Side-chain swaps in an antibody against a bacterial monooxygenase

The target is an antibiotic biosynthesis monooxygenase from Gammaproteobacteria. Its site is a mostly helical surface formed by two separate stretches of the chain.

Target sequence: MFIVTVVFEIKPEKLQNFMTEMLLQADNSLLLEPDCHQFDVCQETDEPNRVFLYEVYSNEPAFQVHLASEHFATFSAHTHEWINEKTVNTWLRS

Starting antibody Fv: VH: QVQLQESGAEVMKPGASVKISCKATGYIFTAYYIEWMKQRPGGGLEYIGEIQIRTGTTYYNEKFKGKATFTADTSSNTAYMQLSSLTSEDSAVYYCARLSGLKDYWGQGTTLTVSS VL: DIELTQSPATLSVTPGDSVSLSCRASQSVDDFLHWYQQKSHEPPRLLIKYASTLASGIPSRFSGSGSGTDFTLSINSVETEDFGMYFCGQIYTISKTFGGGTKLEIK

Predicted starting complex, target first:
């Protein structure tokens, strides 16, 4: 399994709008990508504008399909101005 | 494939309301937004706003707050835009669309004429 | 709102000419700018996405360039089916805006 983790720093005044978009994107990845197996959206306990994603794909090409999807493009277009920082890491599940 | 079919042309009097429909086929309706645009004769496009079908969450351009109201019926895969308190400034072609930045799908347009 | 200013308002050309259309934003939109073509009595058709990426099914004689505030749509060797209106639109903000258009017409 190919694992992707993302940490966002979101503008506090846009957090609720971001979470609405993020949850739609998570649902769309699970619904529309056969090779997306898990997509968790989490908020840091003491800093809710820090948002953490845990994503599970069959392999790295499956993640490339995700990055090329219409629903990812829509998410990016709606949210890009609300994001102060985005950090992406990739992992192989042992 | 993906198709958006709008309701037919409307002729209305000032002060009335009108409801334009947008029937979606060929895709999972709840996975996407429906967006609405206005185009006056000889003019450019104006963005009215959008509805996230899954949640019913709406965004309206400030210019159209109180003018436009978006709804959707997931049982019939149809989005609606209601325009209230019509004036001659509302005379235009109205489009529904599904815009992704990768591929765009547009309705055929609904012509609204408001005259006394 | 981000204002998009297109110039010129009208371009009169002969088929085979090469042309450039300008779109200027009142503030930076990075590369979040699309170009559309519109024929009479038809909805807009996406030509160029994200300033420079050709949309699916669009001929390679169309190209886009620019970022930030200044954008250009270029057509190499205009064909008769290319005459019509051209709009730029920004998707940088949720409150999307469009340019006033450039009419490409036969000389």
């Amino acid at each position: 399994m190919f694992i992707v983790t993302v940490v966002f720093e979101i503008k506090p005044e846009k957090l609720q709008n971001f979470m609405t978009e993020m949850l739609l994107q998570a649902d769309n990845s699970l619904l529309l990508e056969p090779d997306c197996h898990q997509f968790d959206v989490c908020q840091e306990t003491d800093e809710p504008n820090r948002v953490f994603l845990y994503e599970v794909y069959s392999n790295e090409p499956a993640f490339q399909v995700h990055l090329a999807s219409e629903h990812f493009a829509t998410f990016s277009a709606h949210t890009h101005e609300w994001i102060n920082e985005k950090t992406v890491n990739t992992w192989l599940r042992s | 494939q993906v198709q958006l079919q709008e309701s037919g042309a409307e002729v209305m009097k000032p002060g009335a309301s009108v409801k334009i429909s947008c029937k979606a086929t060929g895709y999972i309706f709840t996975a996407y937004y429906i967006e609405w645009m206005k185009q006056r004769p000889g003019g450019g496009l104006e963005y009215i706003g959008e509805i996230q079908i899954r949640t019913g969450t709406t965004y309206y351009n400030e210019k159209f707050k109180g003018k436009a109201t978006f709804t959707a019926d997931t049982s019939s895969n149809t989005a609606y835009m209601q325009l209230s308190s019509l004036t001659s400034e509302d005379s235009a072609v109205y489009y529904c669309a599904r815009l992704s930045g990768l591929k765009d799908y547009w309705g055929q347009g609904t012509t609204l004429t408001v005259s006394s | 709102d981000i204002e998009l200013t297109q110039s010129p308002a009208t371009l009169s050309v002969t088929p085979g000419d090469s042309v450039s259309l300008s779109c200027r934003a009142s503030q930076s939109v990075d590369d979040f700018l699309h170009w559309y073509q519109q024929k009479s009595h038809e909805p807009p058709r996406l030509l160029i996405k994200y300033a420079s990426t050709l949309a699916s099914g669009i001929p390679s004689r169309f190209s886009g360039s620019g970022s930030g505030t200044d954008f250009t749509l270029s057509i190499n060797s205009v064909e008769t089916e290319d005459f019509g209106m051209y709009f730029c639109g920004q998707i940088y903000t949720i409150s999307k805006t469009f340019g006033g258009g450039t009419k490409l017409e036969i000389k």

All structures and binding outcomes here are computational estimates, and none has been measured. Numbering runs sequentially along each chain. Antibody residues are marked heavy or light, and unmarked residues belong to the target. Each variant is made from the current lead, initially the starting design, and its swaps are kept only if it becomes the new lead.

Q: Would a variant with Q to A at heavy position 52, T to V at heavy position 57 and T to S at light position 93 bind less well than the start?

A: No, it is predicted to bind about as well. Heavy A52 gives up most of the glutamine's contact with target L24, while heavy V57 settles against T20 and heavy Y33 gains a hydrogen bond to H78. Light position 93 still only grazes E81. The gains and losses may cancel.

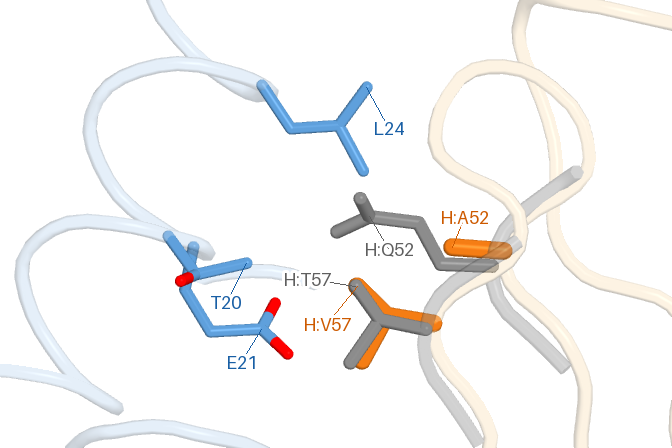
Heavy Q to A at 52 and T to V at 57 near target T20, E21 and L24, with old side chains gray, new ones orange and target residues blue. Only one of the repeated predictions is pictured each time, with dashes for its possible hydrogen bonds; a bond that most other predictions lack is treated as absent in the text.

Q: After R to K at heavy position 54, how well does the antibody bind?

A: Far less well, by prediction. The arginine lies against target L24 and forms a salt bridge with D27, whereas the variant cannot be placed reliably. Lysine keeps the charge, so charge alone seems insufficient in this version of the loop.

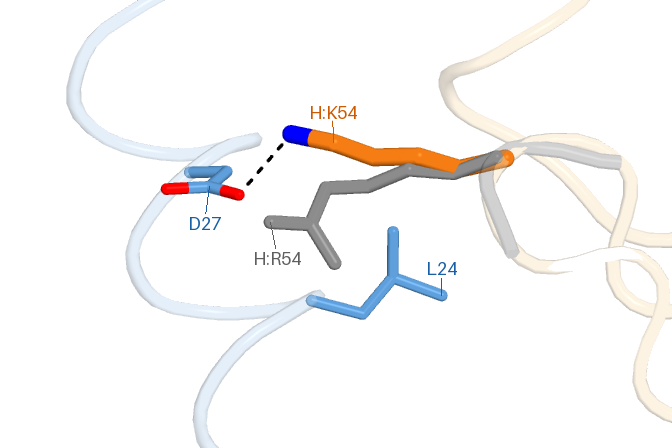
Heavy R to K at 54, with target L24 and D27.

Q: Say we swap Y to L at heavy position 33 and Y to R at light position 92. Gain, loss, or no real change?

A: A large predicted loss, with no dependable binding geometry. In the lead, heavy Y33 hydrogen-bonds to target E21 and contacts L24, T74 and H78. Light Y92 rests on H80 and makes a backbone hydrogen bond with it. Losing either ring could be responsible.

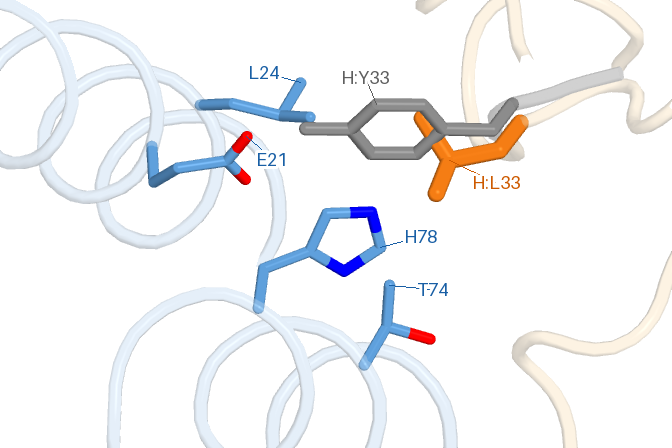
Heavy Y to L at 33, overlaid on the earlier pose with target E21, L24, T74 and H78.

Q: Does Y to F at heavy position 33 cost affinity?

A: Yes, predicted affinity falls sharply, and no clear pose emerges. Phenylalanine keeps the ring and lacks only the hydroxyl, which suggests that the hydrogen bond to the carboxylate of target E21 is an anchor.

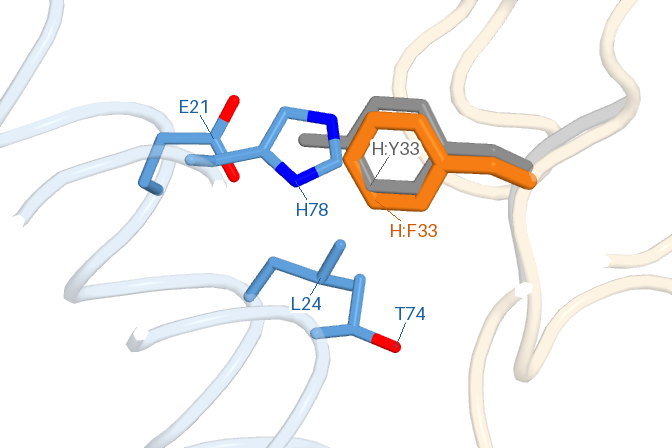
Heavy Y to F at 33, overlaid on the earlier pose with target E21, L24, T74 and H78.

Q: Would S to T at heavy position 100 with F to Y at light position 32 be preferred over the current lead?

A: Yes, it is predicted to bind better and becomes the lead. Heavy T100 keeps the hydrogen bond and packing with target E70, and light Y32 stays against H80, while heavy Y33 loses its packing on L24. These contacts do not explain the gain or single out either swap.

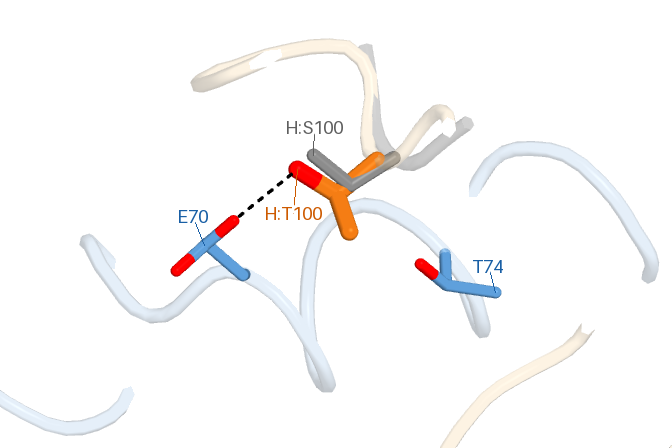
Heavy S to T at 100, with target E70 and T74.

Q: Would Y to S at light position 32 make the lead bind less well?

A: Yes, much less well in the model. Serine loses the ring's contact with target H80, and the hydrogen bond from heavy T100 to E70 also disappears. An aromatic ring here may steady the wider interface.

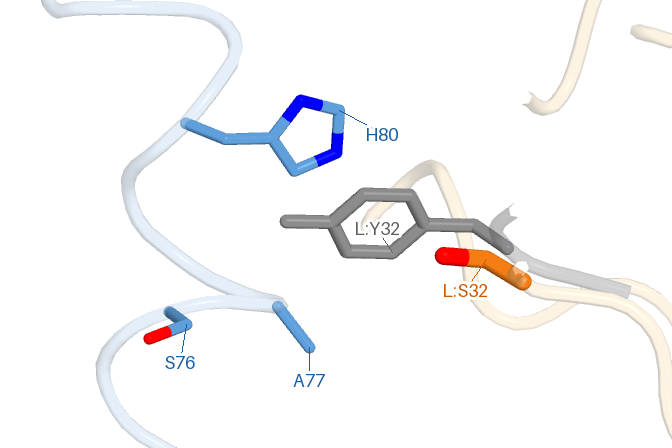
Light Y to S at 32, with target S76, A77 and H80.

Q: After Y to I at heavy position 33, how well does the variant bind?

A: Binding is expected to be far weaker, and the pose is uncertain. Isoleucine offers neither a hydroxyl for target E21 nor a flat ring for T74 and H78, so hydrophobic bulk alone appears inadequate.

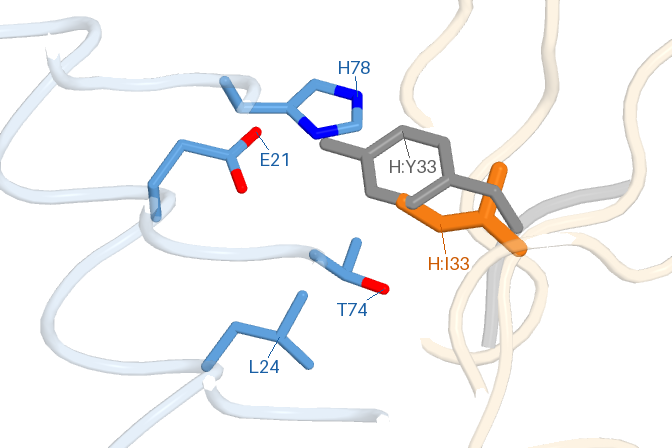
Heavy Y to I at 33, overlaid on the earlier pose with target E21, L24, T74 and H78.

Q: Suppose we swap L to F at heavy position 102. Gain, loss, or little change?

A: A large computed loss. Leucine fits against target E70 and A73. Phenylalanine keeps only E70, and heavy T100 loses its hydrogen bond to that residue. The rigid ring may push the loop out of position.

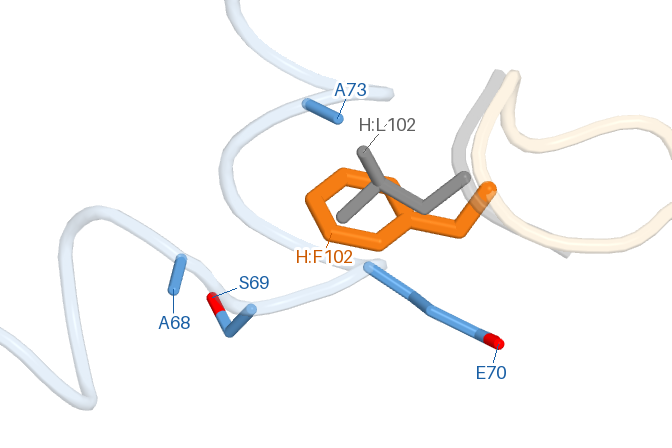
Heavy L to F at 102, with target A68, S69, E70 and A73.

Q: Is affinity lost with the heavy swaps Y to L at position 33, R to T at position 54 and R to F at position 98?

A: Yes, the predicted loss is large, and no reliable complex forms in the model. In the lead, heavy Y33 hydrogen-bonds to target E21, heavy R54 contacts L24 and hydrogen-bonds to N28, and heavy R98 makes a salt bridge with E70. All are replaced together, so their separate costs are unknown.

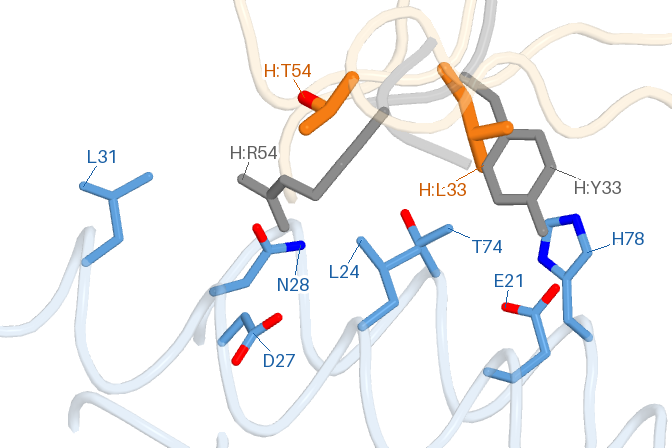
Heavy Y to L at 33 and R to T at 54, overlaid on the earlier pose near target E21, L24, D27, N28 and H78.

Q: Would L to Y at heavy position 99 with Y to F at light position 50 be preferred?

A: No, the current lead is predicted to bind far better. Heavy L99 has no stable target contact and light Y50 only brushes A73, yet the variant has no trustworthy pose. Direct contacts do not account for this, though either residue might support the loops.

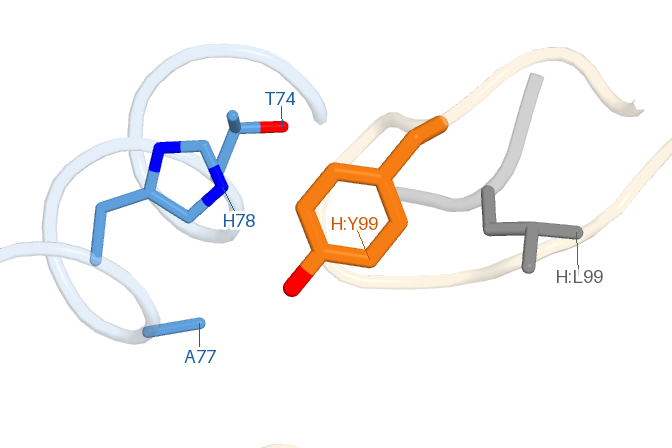
Heavy L to Y at 99, with target T74, A77 and H78.

Q: Would a variant with Y to H at heavy position 32 bind less well?

A: Yes, modelled binding is weaker. Tyrosine skims target L32 and E70, while histidine skims only E70, although heavy Y33 regains L24. A smaller, polar ring may suit this partly hydrophobic spot poorly.

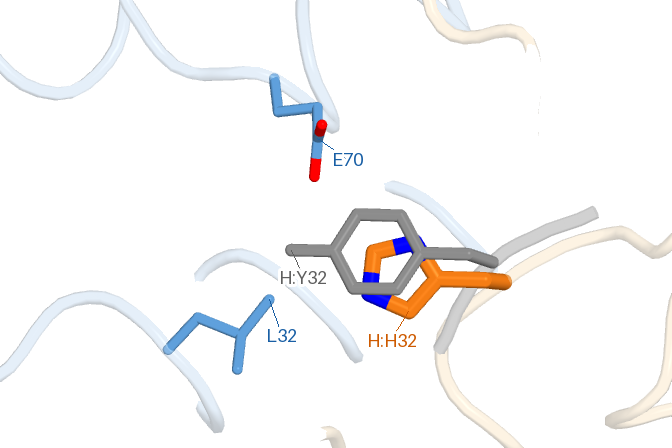
Heavy Y to H at 32, with target L32 and E70.

Q: After T to V at heavy position 55, how well does the antibody bind?

A: About as well as before, by prediction, so the lead stands. Neither side chain touches the target consistently, which probably explains why a methyl can replace the hydroxyl.

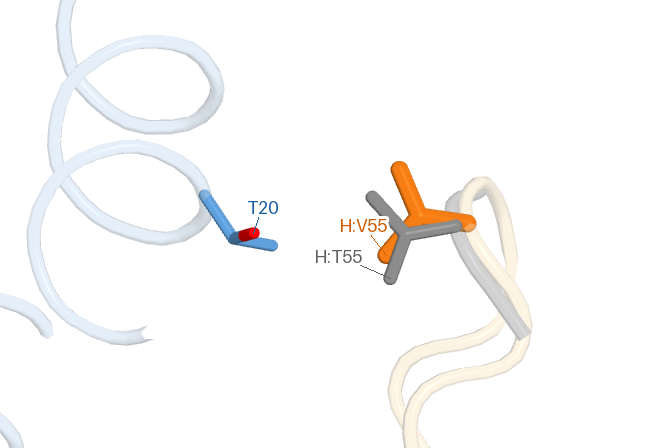
Heavy T to V at 55, with target T20.

Q: Say we swap A to S at heavy position 31 and L to R at heavy position 102. Gain, loss, or neither?

A: A predicted loss. Heavy S31 adds a hydrogen bond to target N28, and heavy R102 bonds to the backbone of L67, A68 and S69 while still contacting E70 and A73. The new bonds may not repay the cost of stripping water from polar groups and immobilizing an arginine.

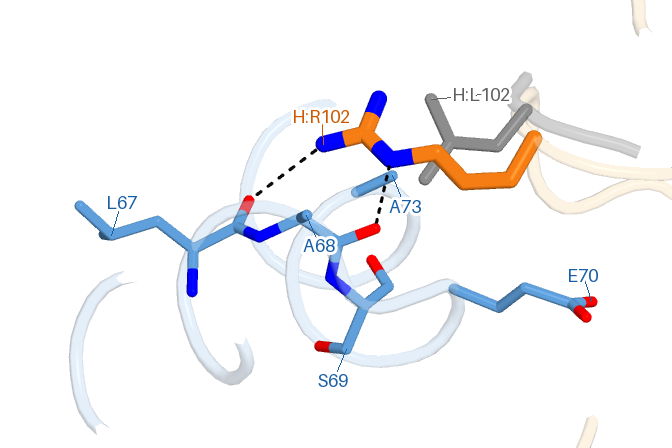
Heavy L to R at 102, with target L67, A68, S69, E70 and A73.

Q: Does the variant with Y to F at heavy position 32 lose affinity?

A: No, it gains predicted affinity and becomes the lead. Where tyrosine made only glancing contacts, phenylalanine packs against target E70 and H71, and heavy T55 now meets T20. Removing the hydroxyl probably lets the ring sit closer, in contrast to heavy position 33, where the hydroxyl has a partner.

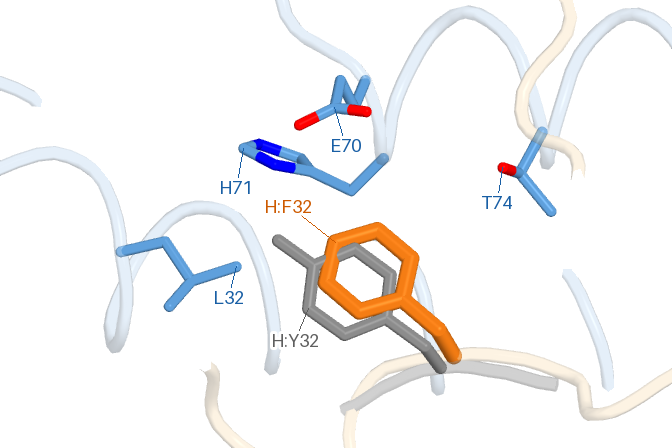
Heavy Y to F at 32, with target L32, E70, H71 and T74.

Q: Would T to S at both heavy position 100 and light position 93 be preferred?

A: No, the current lead is expected to bind better. Both serines preserve the earlier contacts, with target E70 and E81 respectively, but heavy T55 slips off T20. Threonine's branching may help shape the heavy loop, though neither swap is tested alone.

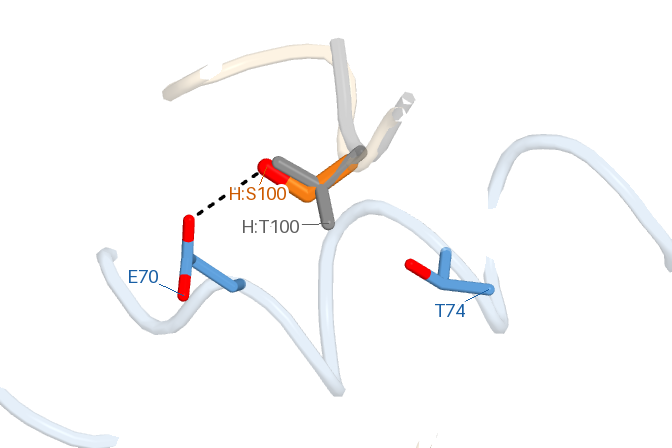
Heavy T to S at 100, with target E70 and T74.

Q: Would I to F at light position 91 weaken binding?

A: No, predicted binding improves, and this variant takes the lead. Either residue only grazes target A77, but light Y32 now packs against it. The benefit may be indirect, with the new ring positioning its neighbor.

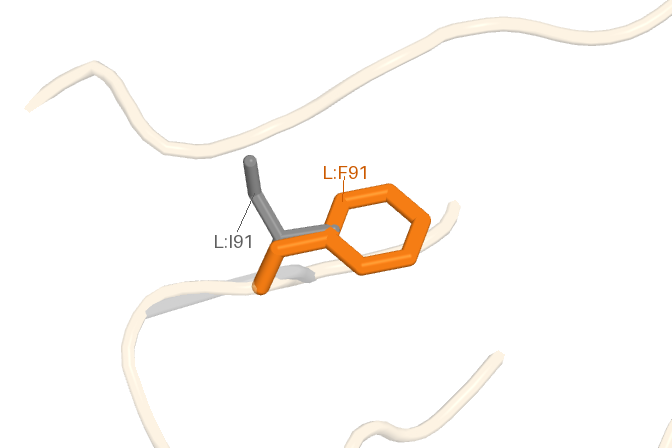
Light I to F at 91, with no target residue near enough to draw.

Q: After the heavy swaps I to P at position 53, R to K at position 54 and T to S at position 55, how well does the antibody bind?

A: Better, according to the prediction, and all three are kept. Heavy R54 by now only rests on target L24, whereas heavy K54 forms a salt bridge with D27. Heavy Y59 gains a hydrogen bond to E21 and contact with H78, and heavy Y33 shifts its packing from T74 to E21. Heavy P53 and heavy S55 make no lasting contact, so the packing on T20 is given up. Lysine alone fared badly earlier, so these neighbors, or the swaps kept since, may position it differently.

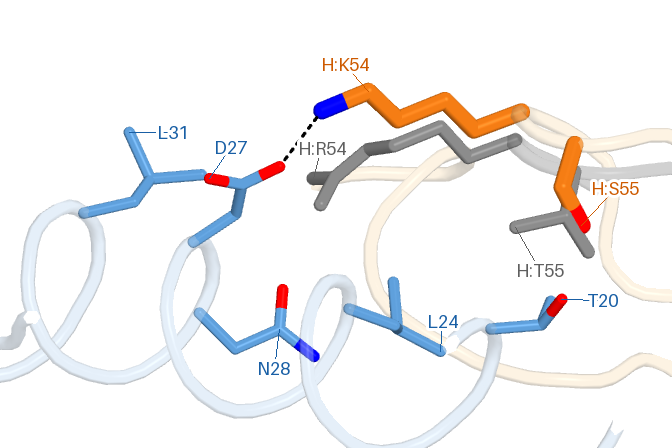
Heavy R to K at 54 and T to S at 55, with target T20, L24, D27, N28 and L31.

Q: Say the heavy chain takes T to D at position 57, Y to T at position 59 and L to G at position 102. Gain, loss, or no real change?

A: A large predicted loss. Heavy T59 loses the tyrosine's hold on target E21, H78 and W82, and heavy G102 leaves E70 and A73. E70 also loses its hydrogen bond from heavy T100 and its contact with heavy K103. Heavy D57 merely brushes T20 and may repel nearby E21. Any of the three swaps could contribute.

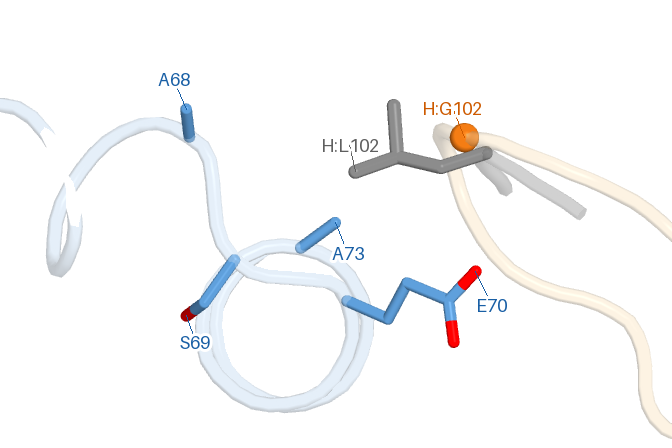
Heavy L to G at 102, with target A68, S69, E70 and A73.

The best design overall carries heavy F32, P53, K54, S55 and T100 together with light Y32 and F91. It is predicted to bind far better than the start, with a confidently modelled interface.

Final sequence: VH: QVQLQESGAEVMKPGASVKISCKATGYIFTAFYIEWMKQRPGGGLEYIGEIQPKSGTTYYNEKFKGKATFTADTSSNTAYMQLSSLTSEDSAVYYCARLTGLKDYWGQGTTLTVSS VL: DIELTQSPATLSVTPGDSVSLSCRASQSVDDYLHWYQQKSHEPPRLLIKYASTLASGIPSRFSGSGSGTDFTLSINSVETEDFGMYFCGQFYTISKTFGGGTKLEIK

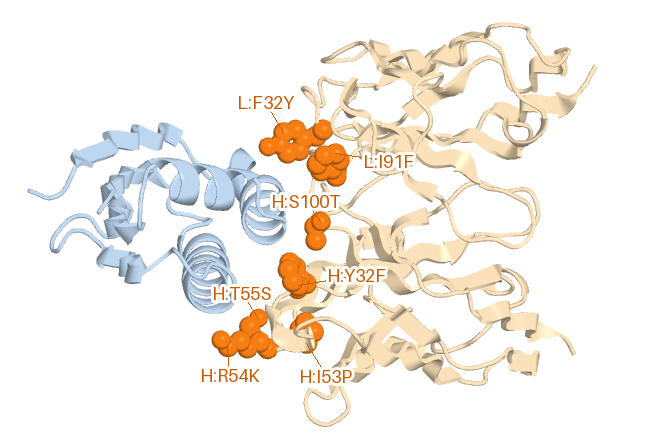
The final complex, with the target pale blue, the antibody pale orange and side chains that differ from the start as orange spheres.

The predictions favor tyrosines at heavy positions 33 and 59, each offering a hydroxyl to target E21 and a ring to H78, which heavy E50 also hydrogen-bonds. Around E70 they favor a positive charge at heavy 98, threonine at heavy 100, leucine at heavy 102 and phenylalanine at heavy 32. Aromatic rings at light 32 and 92 cover H80, apparently helped by phenylalanine at light 91. A positive side chain at heavy 54 can pair with D27, though lysine is favored only in the later setting that includes heavy P53 and S55.

The predictions argue against removing the hydroxyl of heavy Y33, shrinking light 32 to serine, or placing histidine at heavy 32 or phenylalanine at heavy 102. Arginine and glycine at heavy 102 also fare poorly, though only tested alongside other swaps, and extra hydrogen bonds do not by themselves ensure better predicted binding.